# Mutating a minibinder against a bacterial ABM domain-containing protein

Target, a bacterial ABM domain-containing protein: MILVSIKIDVRSAKQKELEQTLAALAGRVRKETGCISSAFYREVENENALCVLEEWATQTDLDAHLESDNFRVLRGAVKLLNGPAEMSFHSVSQTQGEEAVEAARERRASGR

Starting binder: MSEEEYAKKLVDKALKILEEEGKDVEELLKGPGYNLFRSFLMDVLSEHLGDELAKKVVEGYIDKIAEKVRKKIEEAKQ

Predicted starting complex, target first:
């Protein structure tokens, strides 16, 4: 699984335009082969920050996405708004649910 | 021919090709998908023209074409 994080810093006057583009784009990205999830978030404490988080099943699926028209749309939107964008790609070897919380509590309790 | 005039001709040609392929160019220019369409064109144009000229063409030409199309449609409803 590949986790993609894209942080876009855009002045507040232009954020609504970017949000509209991201909202329309997310629906298209979610339909791509290997897309597990795609969403974007506003940072409440930093009004100039938008974060896109995506999960991709395989590197092959992500590579196809990075060459897609949908990714071209994202790059074009960032260029139009002159907003710095920082992309991070994380290879995830293991994904755990809430059981990780209980397992951590058990480990700490047994070491007392 | 200036680079700006060349870029505008490329845009005009691209729009004409889309119409010949059966795309609804008016819907692209006035519809909810316009932001996606202009963003896609921005990325493509920037590869050929660089960011500065591409942005000038998108904001100074393509957006104005879209505005004219939306205005014509609004007037036709009256």
């Amino acid at each position: 699984m590949i986790l993609v994080s894209i942080k876009i810093d855009v002045r507040s006057a232009k954020q609504k335009e970017l949000e509209q583009t991201l909202a329309a784009l997310a629906g298209r990205v979610r339909k791509e082969t290997g897309c597990i999830s795609s969403a974007f978030y506003r940072e409440v404490e930093n009004e100039n920050a938008l974060c896109v988080l995506e999960e991709w099943a395989t590197q092959t699926d992500l590579d196809a996405h990075l060459e897609s028209d949908n990714f071209r749309v994202l790059r074009g939107a960032v260029k139009l708004l002159n907003g710095p964008a920082e992309m991070s790609f994380h290879s995830v070897s293991q994904t755990q649910g809430e059981e990780a919380v209980e397992a951590a509590r058990e480990r700490r309790a047994s070491g007392r | 021919m200036s680079e700006e005039e060349y870029a505008k001709k490329l845009v005009d040609k691209a729009l004409k090709i889309l119409e010949e392929e059966g795309k609804d160019v008016e819907e692209l220019l006035k519809g909810p998908g316009y932001n996606l369409f202009r963003s896609f064109l921005m990325d493509v144009l920037s590869e050929h023209l660089g960011d500065e000229l591409a942005k000038k063409v998108v904001e100074g030409y393509i957006d104005k074409i879209a505005e004219k199309v939306r205005k014509k449609i609004e007037e036709a409803k009256q």

Every complex described here was modeled and every binding outcome predicted from those models, with nothing measured.

## Step 1: L36F and S39K

Both mutations fell in binder helix 3, where Leu36 lay against the target's Ala24, Leu25 and Arg28, and Ser39 against its Val73 and Ala77. The model returned severely impaired binding, so the starting design remained the baseline. The variant could not be placed reliably on the target. Either larger side chain may have crowded the interface.

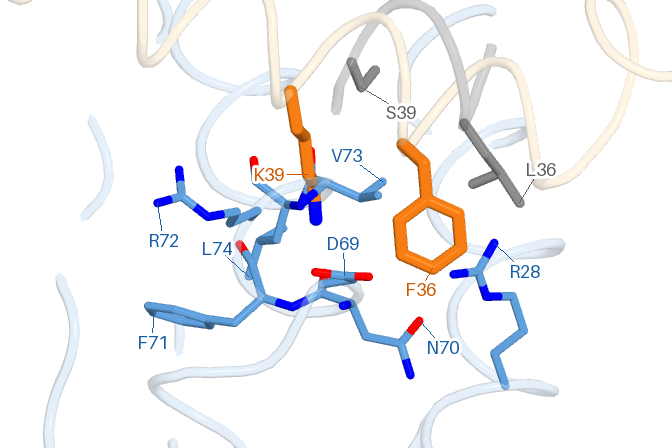
L36F and S39K on the baseline pose near target Arg28 and Val73, with old side chains gray, new ones orange and target residues blue. Dashes in these pictures mark polar contacts in a single prediction; only those that persist from model to model count as bonds in the text.

## Step 2: V44L and D51P

Binder Val44, in helix 3, grazed the target's Arg72, while Asp51, in helix 4, rested against target Lys79. With V44L and D51P, the binder was predicted to grip far worse, and both were discarded. No dependable complex emerged. Proline removes a negative charge near the lysine and can distort a helix, but its effect was not separated from the leucine's.

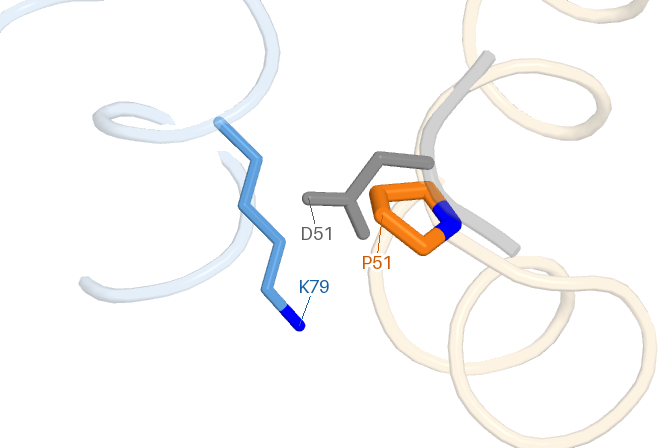
D51P overlaid on the baseline pose beside target Lys79.

## Step 3: E47T

Glu47, in binder helix 3, formed a salt bridge with target Arg72. The E47T variant was computed to bind worse and was dropped. Threonine only brushed the arginine. Being short and neutral, it could not replace the ion pair, which probably accounted for the loss.

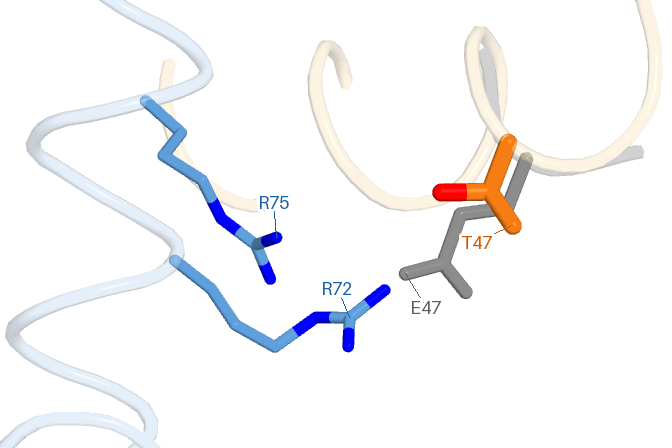
E47T with target Arg72 and Arg75.

## Step 4: L36R

This step changed only binder Leu36, the neighbor of target Ala24, Leu25 and Arg28. Were L36R adopted, the prediction ran, the target would be held much more weakly, so leucine stayed. The binding mode became uncertain. Arginine would bring a positive charge onto a largely nonpolar patch and close to target Arg28, both plausible penalties.

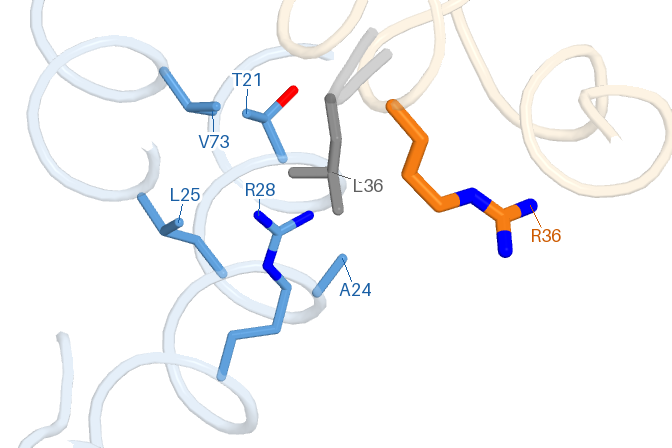
L36R on the baseline pose among target Thr21, Ala24, Leu25 and Arg28.

## Step 5: L36S and E47Q

Serine replaced binder Leu36 at the target's Ala24 and Leu25 patch, and glutamine replaced Glu47, the partner of target Arg72. Predicted engagement fell sharply, and neither mutation was kept. The model found no convincing arrangement for the two chains. A hydrophobic contact and a charge had been removed together, and either could have mattered.

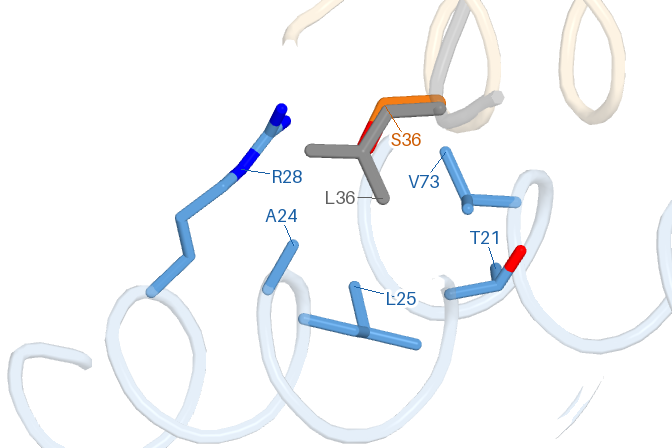
L36S superposed on the baseline pose near target Ala24, Leu25 and Arg28.

## Step 6: F40D and E47N

Phe40, in binder helix 3, lay across target Asp69, Arg72 and Val73, and Glu47 paired with that same arginine. In the model, F40D with E47N seemed to hurt binding badly, leaving the baseline unchanged. No reliable interface remained to inspect. Target Arg72 presumably lost both an aromatic neighbor and an established charge partner.

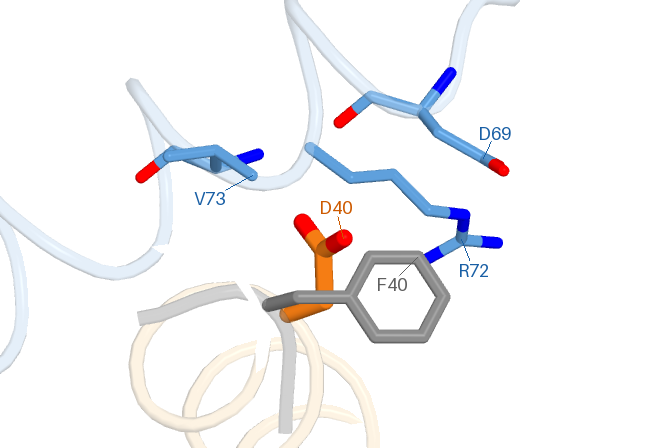
F40D on the baseline pose with target Asp69, Arg72 and Val73.

## Step 7: E47I

Isoleucine took the place of binder Glu47, the acid paired with target Arg72. The model reported greatly impaired binding, and the mutation was rejected. The variant had no well-defined placement. Like threonine, isoleucine cannot form a salt bridge, and its entirely nonpolar side chain may have suited these charged surroundings even less.

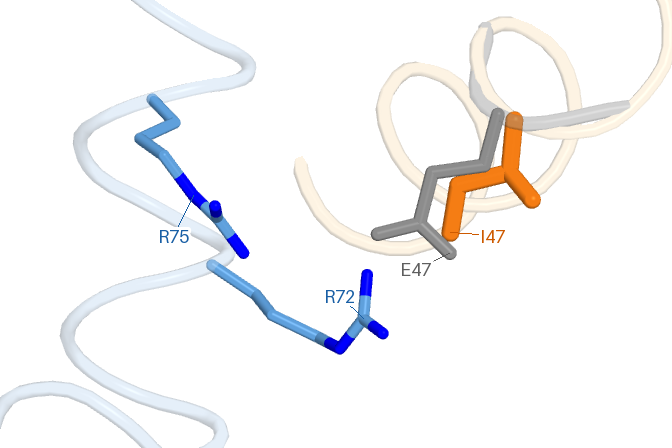
E47I laid onto the baseline pose beside target Arg72 and Arg75.

## Step 8: F40D

Here F40D was made alone, replacing the binder ring that covered target Asp69, Arg72 and Val73. The predicted grip was far worse, so phenylalanine was retained. Again the complex was poorly defined, showing that this mutation did not need E47N to do damage. Aspartate probably left target Val73 uncovered while putting like charge near Asp69.

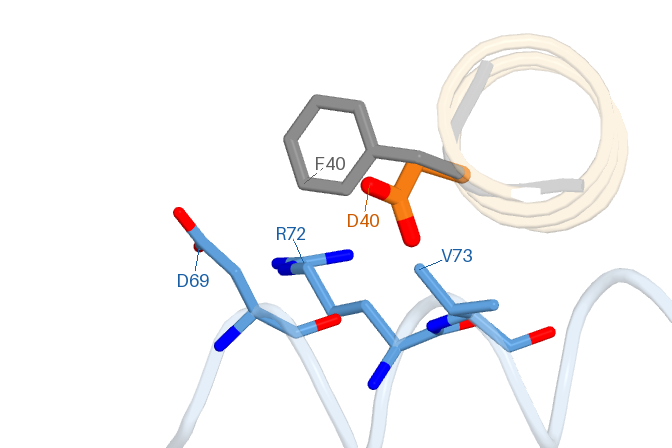
The single mutation F40D on the baseline pose, facing target Asp69, Arg72 and Val73.

## Step 9: L36S and S39D

These mutations altered binder Leu36, against target Ala24, Leu25 and Arg28, and Ser39, against target Val73 and Ala77. The variant was expected to bind much worse and was set aside. It yielded no trustworthy pose. Lost hydrophobic bulk at 36 and a partly buried charge at 39 were both reasonable suspects.

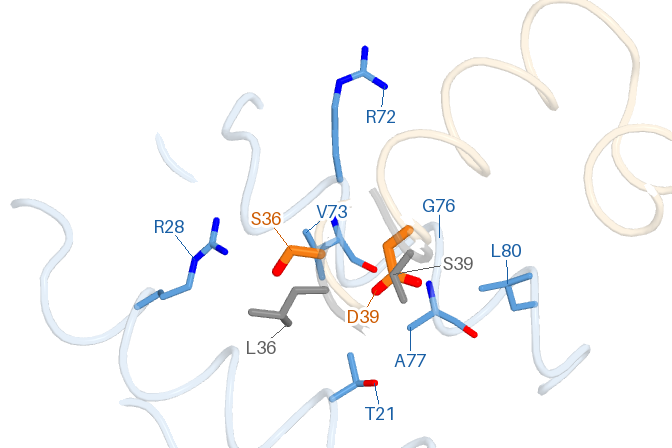
L36S and S39D on the baseline pose near target Thr21, Arg28, Val73 and Ala77.

## Step 10: R38Q and E47L

Arg38, in binder helix 3, formed a salt bridge with target Glu17 and leaned on Leu80, while binder Glu47 bridged to target Arg72. With R38Q and E47L, the modeled hold on the target was far weaker, and the baseline stood. The chains could not be docked with confidence. Two ion pairs had been removed at once, so the importance of Arg38 itself remained open.

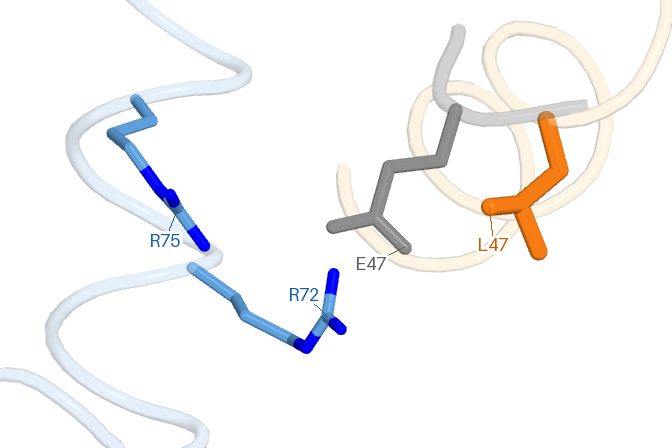
E47L overlaid on the baseline pose with target Arg72 and Arg75.

## Step 11: S39E

Binder Ser39, tucked against target Val73 and Ala77, became glutamate. The prediction was for heavily impaired engagement, and serine stayed. No credible complex formed in the model. Lysine, aspartate and glutamate had now all fared badly here, though only glutamate was tested alone, suggesting a tight, nonpolar site with little room for charged groups.

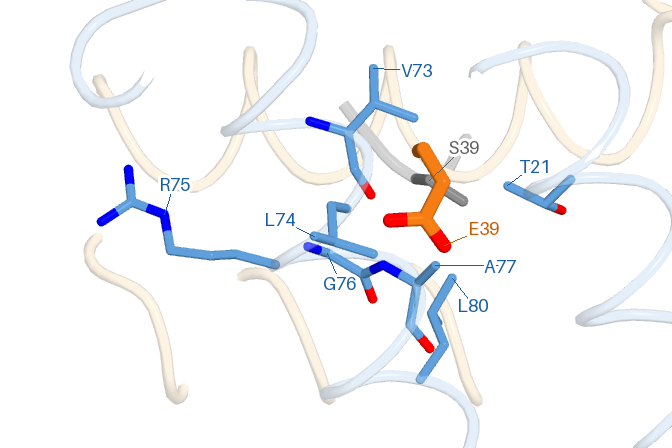
S39E on the baseline pose near target Val73, Gly76, Ala77 and Leu80.

## Step 12: L36Q

Glutamine replaced binder Leu36 against target Ala24, Leu25 and Arg28. L36Q appeared very harmful to predicted binding and was not carried forward. The binder's position was again unresolved. Since glutamine is neutral and roughly leucine's size, polarity alone seemed enough to spoil this contact.

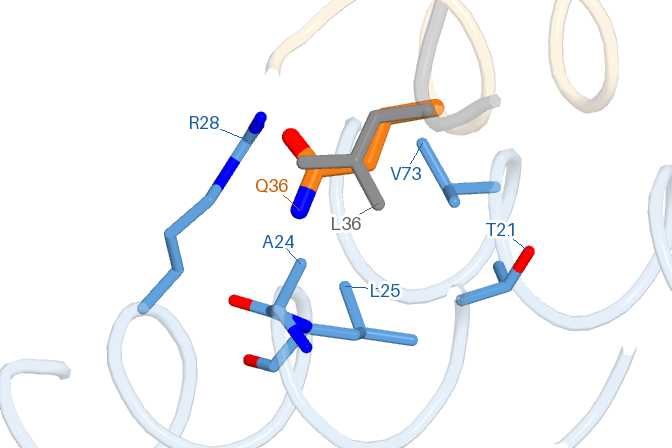
L36Q superposed on the baseline pose among target Thr21, Ala24, Leu25 and Arg28.

## Step 13: P32L

Pro32, in binder helix 2, had no consistent contact with the target. The model gave improved binding for P32L, which became the new baseline.

Leucine reached target Val73. Elsewhere, binder Lys23 gained a salt bridge with target Asp69, and the backbone of binder Gly31 hydrogen-bonded to target Arg28. Binder Leu36 traded its contact with Arg28 for one with target Thr21. The added hydrophobic contact likely helped, and removing proline may have let the binder settle differently.

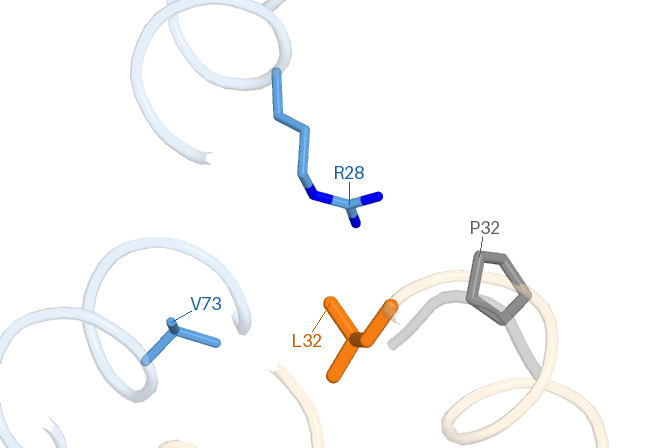
P32L with target Arg28 and Val73, the old binder laid onto the new pose.

## Step 14: L32A and S46T

Binder Leu32 now touched target Val73, and Ser46, in helix 3, hydrogen-bonded to target Lys79. With L32A and S46T, the computed grip was much worse, so the P32L baseline held.

Alanine made no lasting contact, and threonine met Lys79 without the hydrogen bond. The binder also lost the links from Lys23 to target Asp69, Gly31 to target Arg28, and Glu47 to target Arg75, a second salt bridge present in this baseline. That hinted that leucine's bulk mattered beyond the removal of proline, although S46T confounded the comparison.

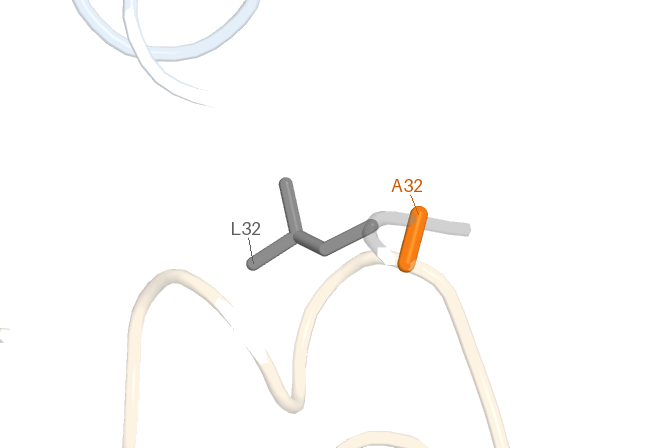
L32A, with the old binder laid onto the new pose and no target residue near enough to draw.

## Step 15: V44Y

Binder Val44, only marginally in contact with target Arg72, became tyrosine. The variant was predicted to bind worse and was dropped. Tyrosine did make fuller contact with the arginine, so the contacts did not explain the decline.

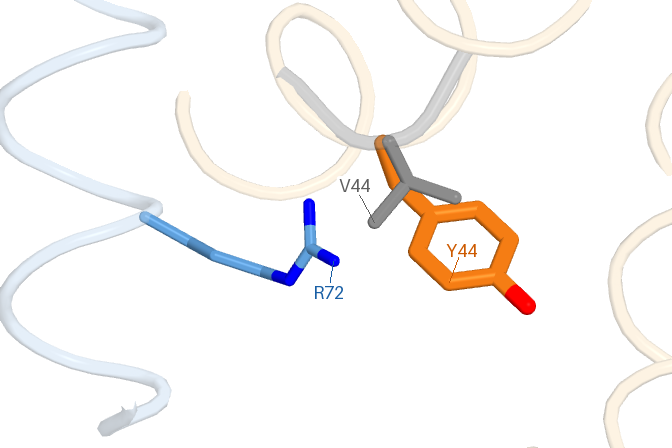
V44Y beside target Arg72.

## Step 16: G31S and E47D

Gly31, in binder helix 2, hydrogen-bonded through its backbone to target Arg28, and Glu47 bridged to target Arg72 and Arg75. With G31S and E47D, the target was predicted to be held more tightly, and both joined P32L in the baseline.

Serine kept the backbone bond and aspartate kept both salt bridges, while binder Ser46 lost its hydrogen bond to target Lys79. The contacts thus offered no clear reason for the gain, and neither mutation could be credited alone. Still, aspartate was the only replacement at 47 that preserved the charge, and the only one to appear in an improved design.

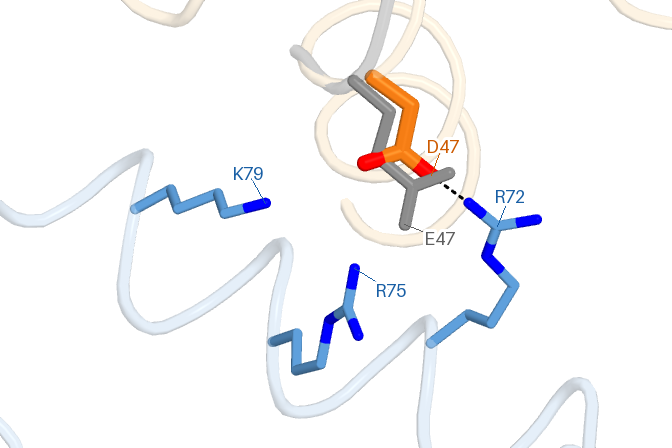
E47D with target Arg72, Arg75 and Lys79.

## Step 17: L32M and L36I

In this baseline, binder Leu32 touched target Val73, and Leu36 touched target Thr21, Ala24 and Val73. With L32M and L36I, modeled engagement was strongly impaired, and both leucines were retained.

Methionine contacted target Arg28 in place of Val73. Isoleucine kept Ala24 and Val73 but exchanged Thr21 for Leu25, and binder Lys55 lost a hydrogen bond to target Asn82. Both replacements were hydrophobic, so side-chain shape probably mattered at one or both positions.

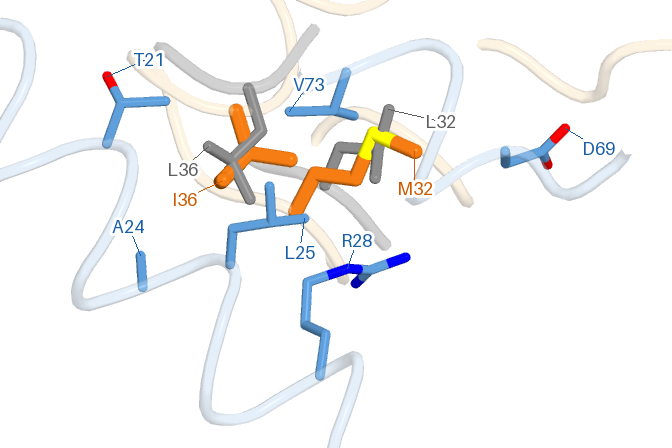
L32M and L36I among target Thr21, Ala24, Leu25, Arg28 and Val73.

## Step 18: L32F and K55P

Binder Leu32 sat against target Val73. Lys55, in helix 4, rested on target Leu80 and hydrogen-bonded to its backbone and to Asn82. L32F with K55P seemed to hurt binding in the model, and the pair was discarded.

Phenylalanine kept Val73 and added target Arg28 and Asp69, whereas proline made no stable contact. Losing the lysine's bonds, perhaps with some helix distortion, was the likelier cause, but the ring was never tested alone.

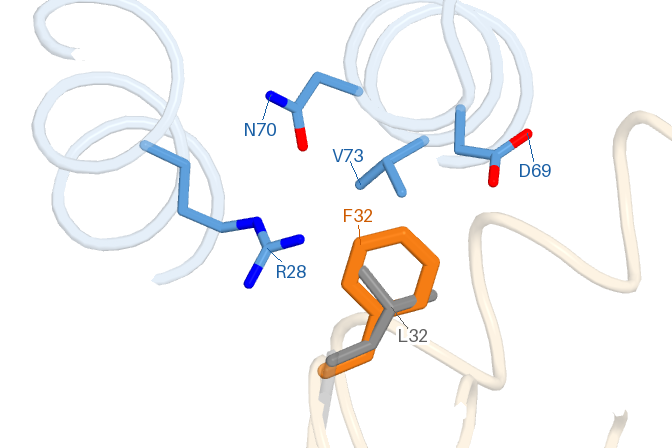
L32F with target Arg28, Asp69, Asn70 and Val73.

## Step 19: S39G and F40Y

Binder Ser39 nestled against target Val73 and Ala77, and Phe40 covered target Asp69, Arg72 and Val73. The model indicated weaker binding for S39G with F40Y, so the baseline was unchanged.

Glycine only skimmed target Arg72, Val73, Gly76 and Ala77. Tyrosine kept Asp69 and Arg72 but lost Val73. Looser packing around that valine was a plausible cause, and glycine may also have destabilized the helix.

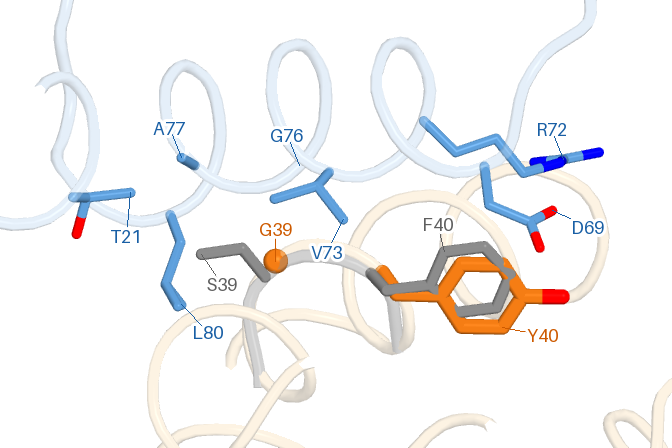
S39G and F40Y near target Asp69, Arg72, Val73, Gly76 and Ala77.

## The resulting design

The best design was the baseline from step 16, carrying G31S, P32L and E47D. It was predicted to bind far better than the starting design, with a confidently modeled interface.

Final binder: MSEEEYAKKLVDKALKILEEEGKDVEELLKSLGYNLFRSFLMDVLSDHLGDELAKKVVEGYIDKIAEKVRKKIEEAKQ

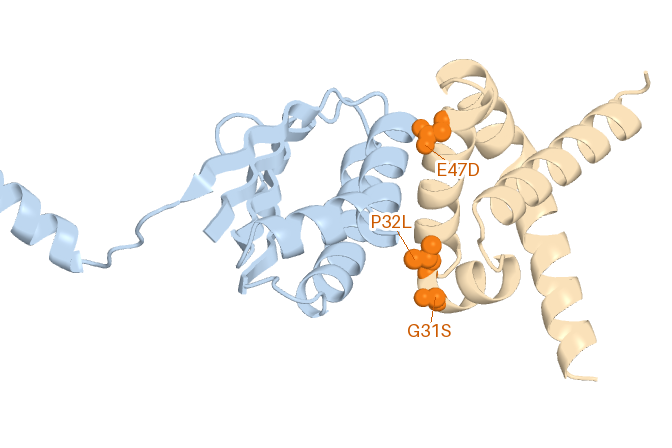
The final complex, with the target pale blue, the binder pale orange and side chains that differ from the start as orange spheres.

## What this target wants from a binder

The predictions favored a close nonpolar fit around target Val73, supplied by binder Leu32, Leu36, Ser39 and Phe40. Leucine did best at 32 and at 36, where it also met target Thr21 and Ala24. Position 39 suited a small, neutral side chain, and position 40 phenylalanine.

Beside this patch, the models favored acids facing the target's basic residues: Asp47 against Arg72 and Arg75, and the unmutated Asp43 against both arginines and Lys79. Binder Glu21 also paired with target Arg72, Lys23 with target Asp69, and Arg38 with target Glu17, while the backbone at binder position 31 bonded to target Arg28. Binder Arg38, Met42, Lys55 and Val58 gathered around target Leu80, though none was tested alone.

The predictions argued against polar residues at 36, charged ones at 39, aspartate at 40, tyrosine at 44 and loss of the negative charge at 47. Prolines in helix 4 and glycine at 39 also looked unfavorable, but each was seen only alongside another mutation.